The target was an SRPBCC domain-containing protein from Actinomycetes.

Target sequence: MSTIRWPAGHTPDGAAIHVVNTGTTTAPPEAVWTWLIRPDHWAEYYGNVKKVKHISGPWPEVAIGSTFSWMTFNTRVTTKVTEFDPYARLAWTGGGLGSVGHHAWRLTPTGDGRTEIHTEETQRGAASRLFAPMLRRNMRTWHQRWVDELAVIAAGGRRP

Starting minibinder, 64 residues: FDFPFSDEFYDDLFQALEDNPDEDPFDVIVRVISEHYGDELSEEQIERIASFFGRFYKAFRDFA

Structure prediction before any mutation:
Amino acid sequence: MSTIRWPAGHTPDGAAIHVVNTGTTTAPPEAVWTWLIRPDHWAEYYGNVKKVKHISGPWPEVAIGSTFSWMTFNTRVTTKVTEFDPYARLAWTGGGLGSVGHHAWRLTPTGDGRTEIHTEETQRGAASRLFAPMLRRNMRTWHQRWVDELAVIAAGGRRP
Amino acid sequence: FDFPFSDEFYDDLFQALEDNPDEDPFDVIVRVISEHYGDELSEEQIERIASFFGRFYKAFRDFA
């Protein structure tokens, strides 16, 4: 069963957008985690990230309460880490004008030495609702690239 | 803003923007808001809302 822990107000029921992406990597969860918790290095492997800027809280390794802004889908969003369970779960709430979302990650060892990478995002708000048909498709596509590129860089033996 | 736009409005607006890609999105948005809510919203309110939606549409279209 999916174990994404949705905050109140961010559940998939009634959300304008809900996307789910998965992948696997030969890297252990710890190696995936080291890249995932470094927003300042996301642009090295994920093309839909620009202009990452720390605002407050733990940095450059994020943890509960870390707040930062970044550009994605040609919009600036502000993001706050709300779930942090090392090597297993990371989630944040974020948004810009007209949209708010919750984006969650789960890493699971698969028993054969690999790691399953699972990510989901919900969005609400007038902009998300208006553009949902287009945004849902684009988010599904780009988040799969994120998962796939994270899987590759984590398996490469280099650290951020 | 927190005006309770209907699902029908959102679907009609998205379709109108898709159907009129060469028209200024501000004009498309004003027209659709007026058709759905012209009896409820003033012209000034409609123009402010349309400016708001137009910024998101332009930003998103420029991403590709």

All structures and effects on binding described here were computed by a prediction model, and none was measured in a laboratory.

## Round 1: F63W

F63W enlarged an aromatic residue near the end of the binder's third helix, where F63 lay against the target's N48, F73, N74 and W142. Predicted affinity after the mutation stood far below that of the starting design, which remained the reference, meaning the best design so far.

The tryptophan traded the target's N48 for N138, and binder F56 lost touch with target G98. The larger ring probably could not fit without shifting the helix.

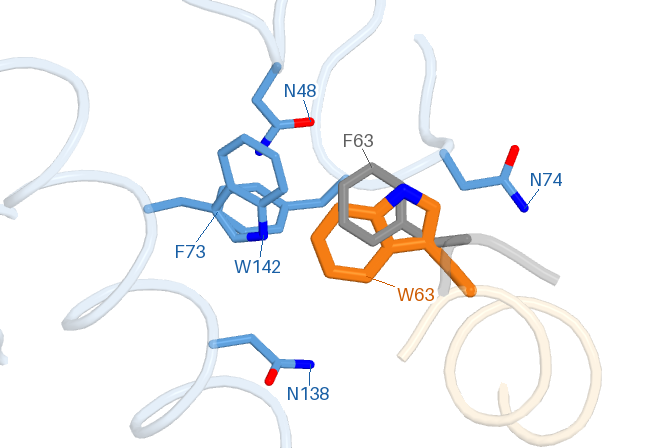
F63W, with the old side chain in gray, the new one in orange and target residues N48, F73, N74, N138 and W142 in blue. Only one of the repeated predictions is pictured each time, with dashes for its possible hydrogen bonds; the discussion ignores those that don't recur across predictions.

## Round 2: Y10D

In the binder's first helix, Y10 rested on the target's R129 and L130, and Y10D replaced it with a short acidic side chain. Put simply, the mutation was predicted to make the binder stick far less tightly.

The variant could not be placed on the target with confidence. An aspartate might seem a natural partner for arginine, but it likely could not replace the broad surface that a ring offers to leucine and to the arginine's carbon chain.

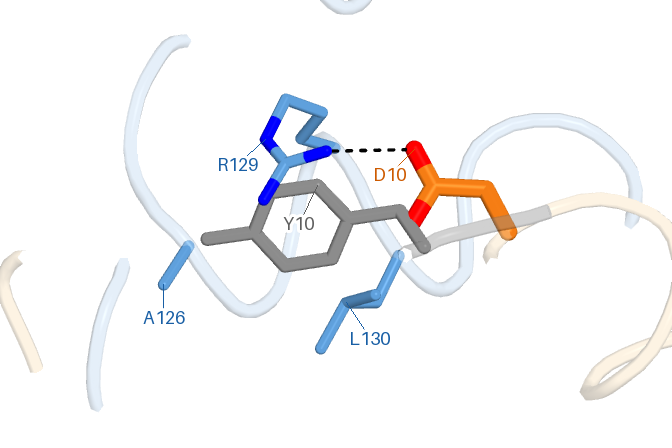
Y10D beside target residues A126, R129 and L130.

## Round 3: Y10A

Y10A cut the same tyrosine back to a methyl group, removing the ring that met the target's R129 and L130. This weakened predicted binding.

The alanine only grazed L130. Binder D7 lost its hydrogen bond to R129, D11 its salt bridge to that arginine, and F14 its contact with L130. Binder F5 picked up contacts with the target's A126 and R129, including a backbone hydrogen bond, which may have softened the loss of the ring.

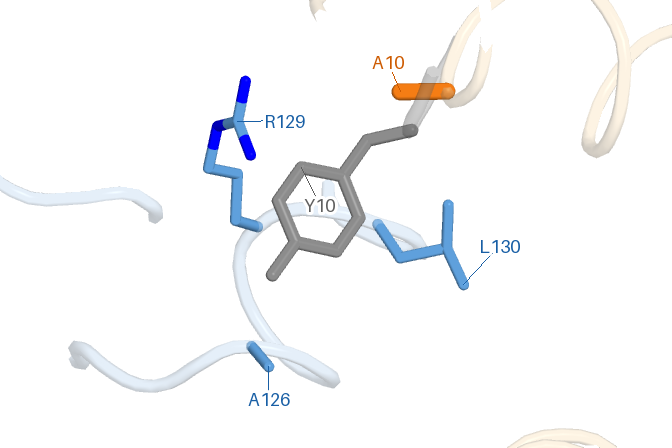
Y10A with target residues A126, R129 and L130.

## Round 4: Y10W

Y10W put a larger aromatic group where the binder's tyrosine touched target R129 and L130. Set against the reference, the variant was a much weaker binder in the prediction.

No reliable bound arrangement emerged, so there were no new contacts to inspect. Being aromatic was apparently not enough here, and the size or shape of tyrosine may have mattered too.

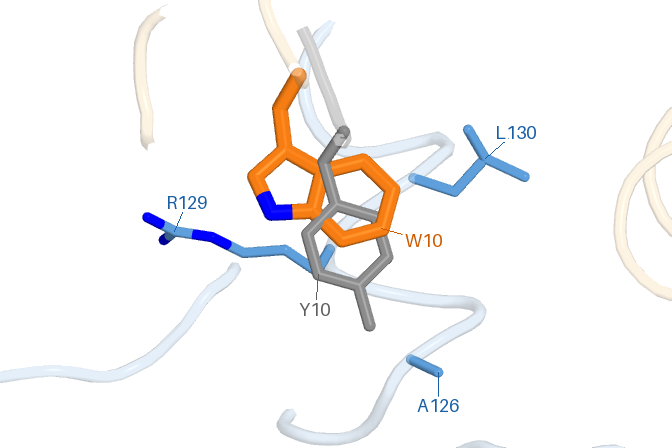
Y10W near target residues A126, R129 and L130.

## Round 5: I29L

I29L moved a side-chain branch in the binder's second helix, at a position with no lasting contact with the target. When the variant was compared with the reference, its computed binding proved superior, and it became the new reference.

The leucine made no steady contact either, but binder Y57 gained the target's M134, while binder F56 moved from target L97 and G98 to T75. The effect was probably indirect. Leucine generally suits a helix better than isoleucine, and it may have adjusted how the binder's helices sat together.

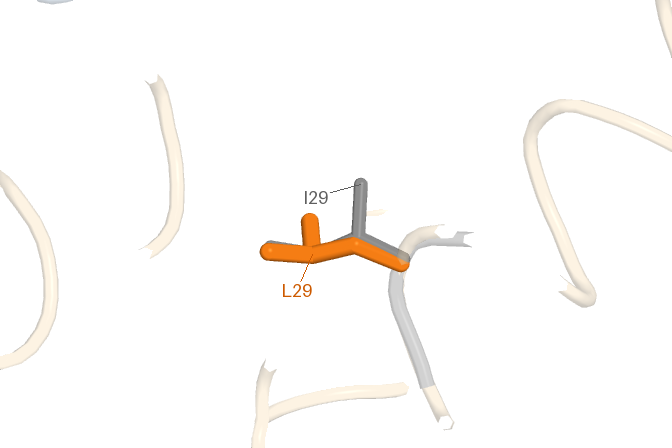
I29L, with no target residue close enough to be drawn.

## Round 6: F53L

F53, in the binder's third helix, pressed against the target's A126 and L130. Given F53L, modelled binding dropped sharply.

The leucine kept L130 but no longer reached A126. Although both side chains are hydrophobic, the longer, flatter phenylalanine seemed necessary to span these neighboring turns of the target's helix.

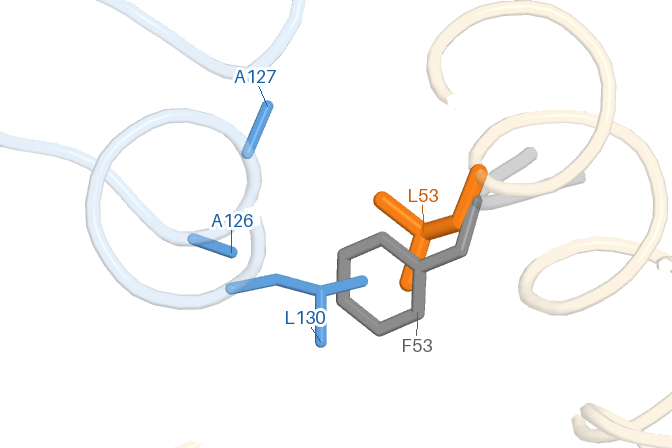
F53L alongside target residues A126, A127 and L130.

## Round 7: F14V

F14V placed a small, branched residue in the binder's first helix, where F14 covered the target's F131, P133 and M134. Predicted affinity fell far below that of the reference.

The model found no convincing way to seat this variant. Valine was probably too short to cover that nonpolar patch, and its branch close to the backbone is also unfavorable in a helix.

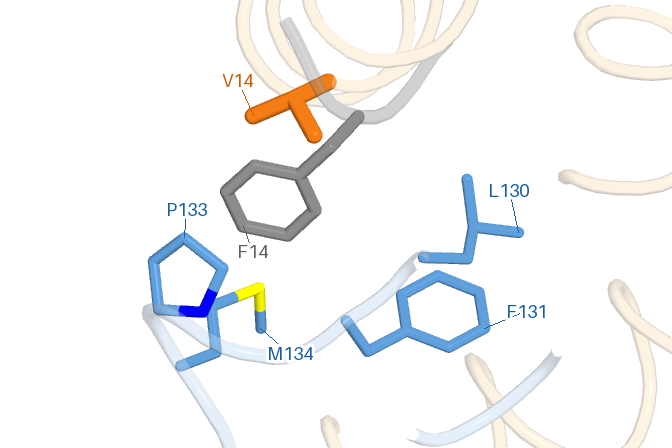
F14V with target residues L130, F131, P133 and M134.

## Round 8: Y10E

Y10E introduced a longer acid than aspartate at binder Y10, which in this reference touched the target's A126, R129 and L130. In short, the binder was expected to hold the target much less tightly.

The glutamate stayed against R129 and L130 and formed a salt bridge with the arginine. However, binder D7 and D11 lost their own bridges to it, and D7 its hydrogen bond. New contacts from binder F9 and F53 did not compensate. The added acid likely competed with its neighbors for one positive charge while giving up the tyrosine's fit.

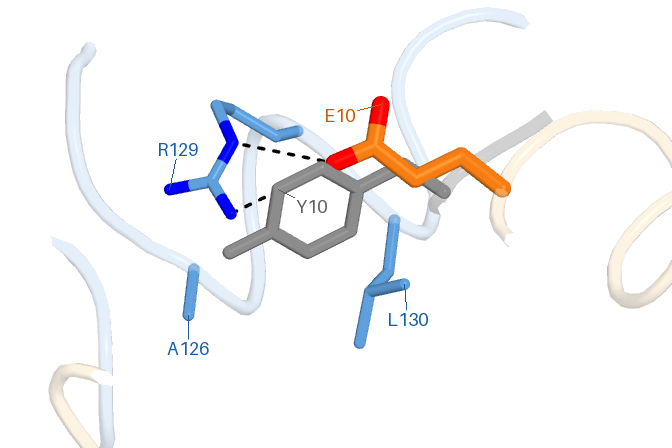
Y10E next to target residues A126, R129 and L130.

## Round 9: F14Y

F14Y added a hydroxyl to the binder ring that lay over the target's F131, P133 and M134. The mutation strengthened predicted binding and joined I29L in the reference.

The tyrosine kept those partners and also reached target L130, although binder Y57 let go of M134. No hydrogen bond to the target appeared for the hydroxyl, so the gain may have come from a better seating of the ring.

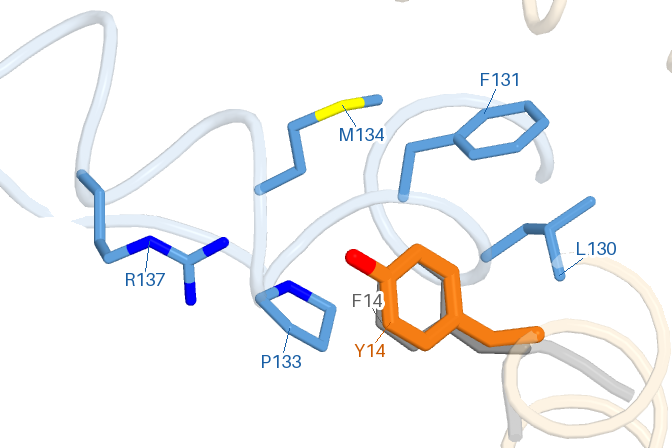
F14Y among target residues L130, F131, P133, M134 and R137.

## Round 10: Y14I

Y14I exchanged the new tyrosine, which touched the target's L130, F131, P133 and M134, for isoleucine. Next to the reference, this variant was predicted to be a far weaker binder.

As with valine, its position on the target was uncertain. Together, the two results suggested that this patch called for a broad ring, which a hydrophobic side chain branched near the backbone could not imitate.

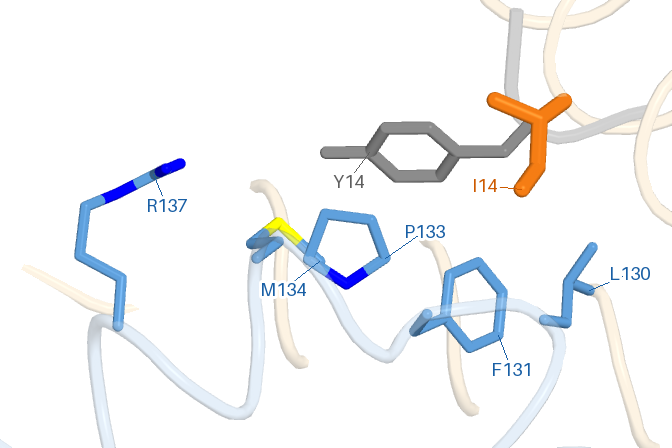
Y14I with target residues L130, F131, P133, M134 and R137.

## Round 11: A59L

A59L enlarged a small residue in the binder's third helix that nestled against the target's N74 and made a backbone hydrogen bond to it. Compared with the reference, the variant's computed binding was far inferior.

The leucine only brushed N74, and the hydrogen bond disappeared. Binder F56 and F60 lost target T75, and binder L17 lost target F131, though Y57 regained M134. The extra bulk probably pushed this end of the helix away from the target.

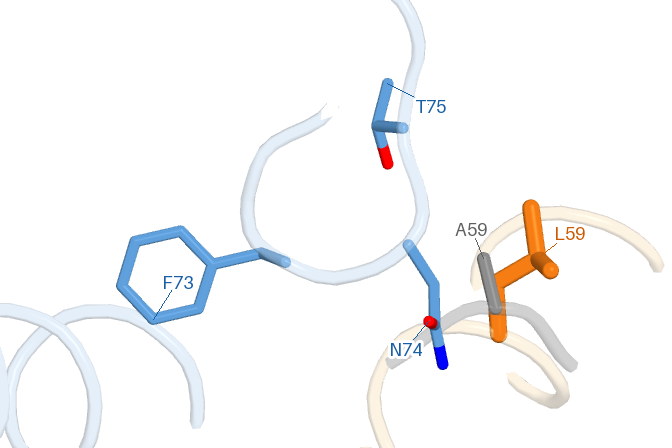
A59L beside target residues F73, N74 and T75.

## Round 12: A59T

A59T made a smaller, polar addition to the same alanine beside the target's N74. With this mutation, predicted binding dropped steeply.

The threonine still touched N74, but without the backbone hydrogen bond. Binder F56 and F60 again left target T75, with F56 now meeting target L97. The shared losses suggested that position 59 had to stay small for the helix to approach closely.

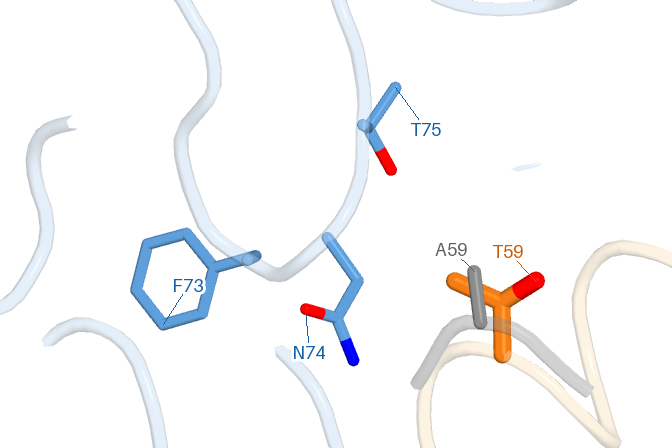
A59T beside target residues F73, N74 and T75.

## Round 13: F52Y

F52Y added a hydroxyl to a ring in the binder's third helix that leaned on the target's loop residues L97 and G98. Modelled affinity stood about level with that of the reference, and the mutation was not carried forward.

The tyrosine preserved both contacts and made a hydrogen bond to the backbone of G98. That bond may only have repaid the cost of taking the polar groups out of water.

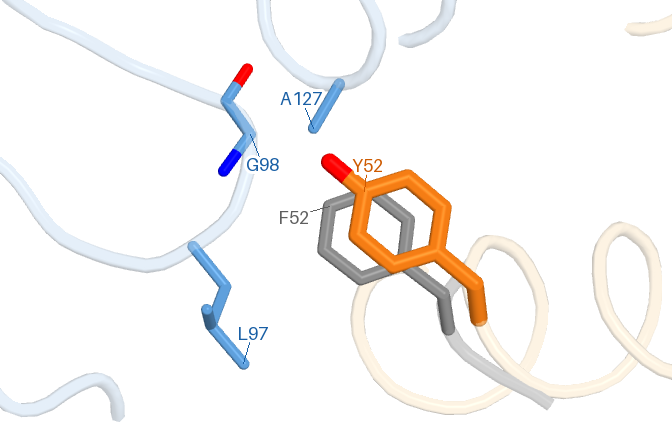
F52Y with target residues L97, G98 and A127.

## Round 14: F1E

F1E put a charge on the binder's first residue, which sat in a loop and only skimmed the target's A126. Put simply, the binder was predicted to stick about as well as before, and the reference kept F1.

The glutamate made the same glancing contact. Such different side chains were probably interchangeable because this position contributed little to the interface.

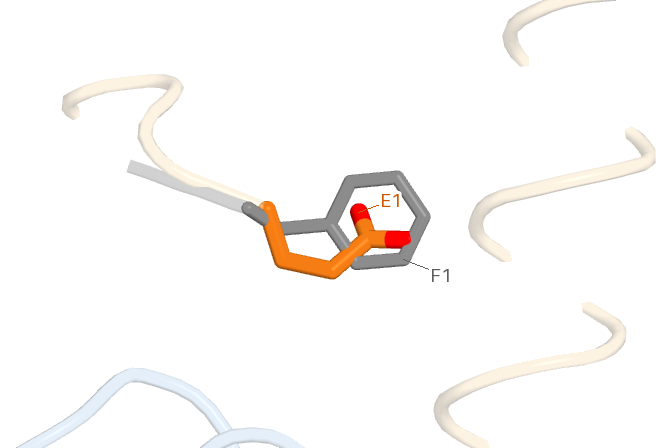
F1E, with no target residue near enough to be shown.

## Round 15: F52K

F52K replaced the binder ring lying on the target's L97 and G98 with a flexible, positively charged chain. The mutation weakened modelled binding.

The lysine held on to L97 but lost G98, while binder F1 settled more closely on target A126. Lysine's carbon chain likely replaced only part of the flat surface that either phenylalanine or tyrosine offered the loop.

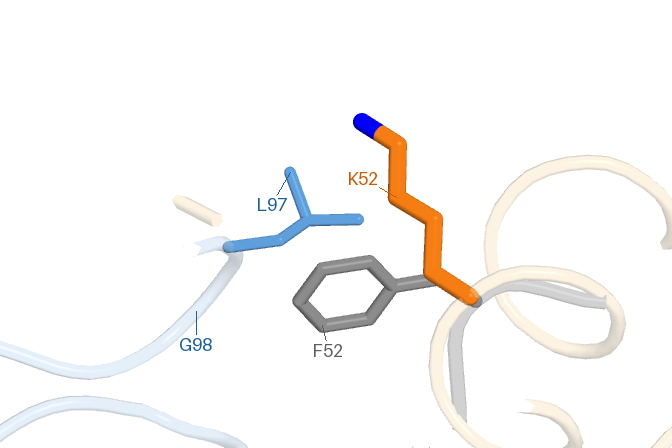
F52K near target residues L97 and G98.

## Round 16: Y57M

Y57, in the binder's third helix, touched the target's F131, and Y57M swapped its ring for a flexible nonpolar chain. Set against the reference, the variant was a far weaker predicted binder.

No trustworthy complex was obtained, so contacts could not explain the result. The meeting of two aromatic rings may have been important, or the tyrosine may have supported the binder's own fold.

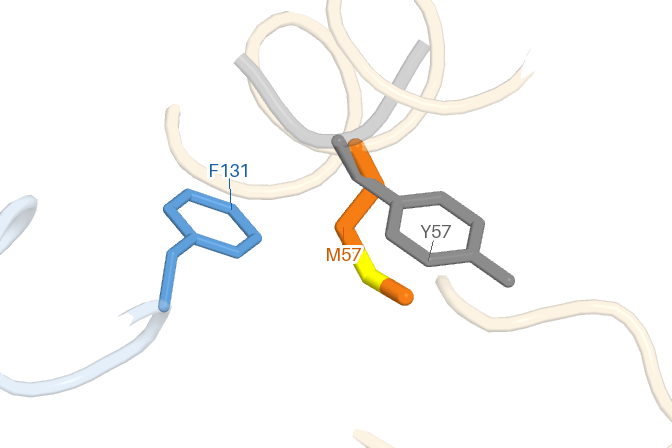
Y57M with target residue F131.

## Round 17: L13A

L13A shortened a side chain in the binder's first helix that rested against the target's L130. When the variant was set against the reference, its predicted binding was superior, and the mutation was kept.

The alanine still touched L130, while binder F53 gained the target's F131 and binder Y57 regained M134. Removing bulk probably allowed these rings to settle closer to the target's helix.

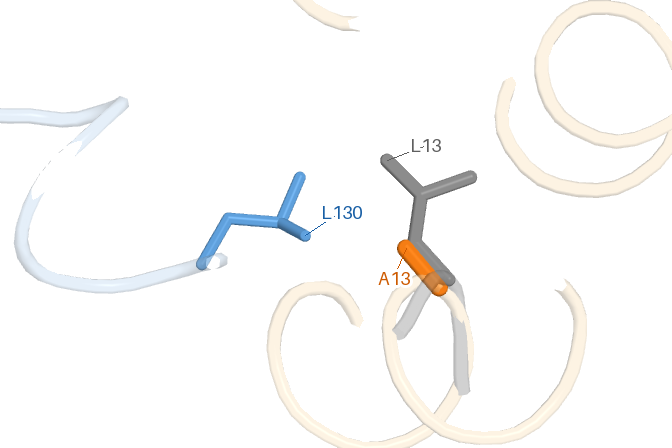
L13A next to target residue L130.

## The final design

The best design overall carried L13A, F14Y and I29L, and its predicted binding was far better than that of the start.

Final sequence: FDFPFSDEFYDDAYQALEDNPDEDPFDVLVRVISEHYGDELSEEQIERIASFFGRFYKAFRDFA

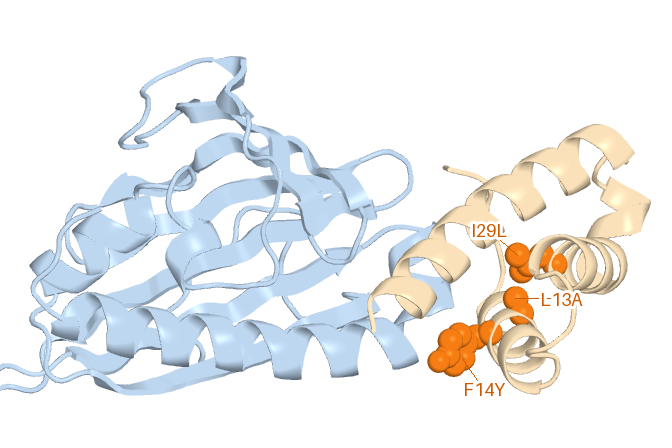
The final complex, with the target in pale blue, the binder in pale orange and the side chains changed by L13A, F14Y and I29L as orange spheres.

## What this target wants from a binder

The predictions favored aromatic side chains over the largely nonpolar helical surface running from the target's A126 to L135. On the binder's first helix, tyrosine at position 10 beat smaller, acidic and larger replacements. Position 14 preferred tyrosine to phenylalanine, and either ring to valine or isoleucine. Binder D7 and D11 paired with target R129, though neither was varied, and another acid at position 10 was strongly disfavored.

On the binder's third helix, the predictions favored keeping F53 and Y57 against that same surface, and phenylalanine or tyrosine at 52 against target L97 and G98. Phenylalanine suited position 63, beside target F73 and W142, much better than tryptophan. Binder F56 and F60 also lined the interface but were not tested.

Among these rings, the models preferred small residues: alanine at binder position 13, and alanine at 59, which preserved the backbone hydrogen bond to target N74. Away from the interface, they preferred leucine at 29. The changes to avoid were replacing the interface rings with aliphatic or charged side chains, enlarging positions 10 or 63 to tryptophan, and adding bulk at 59.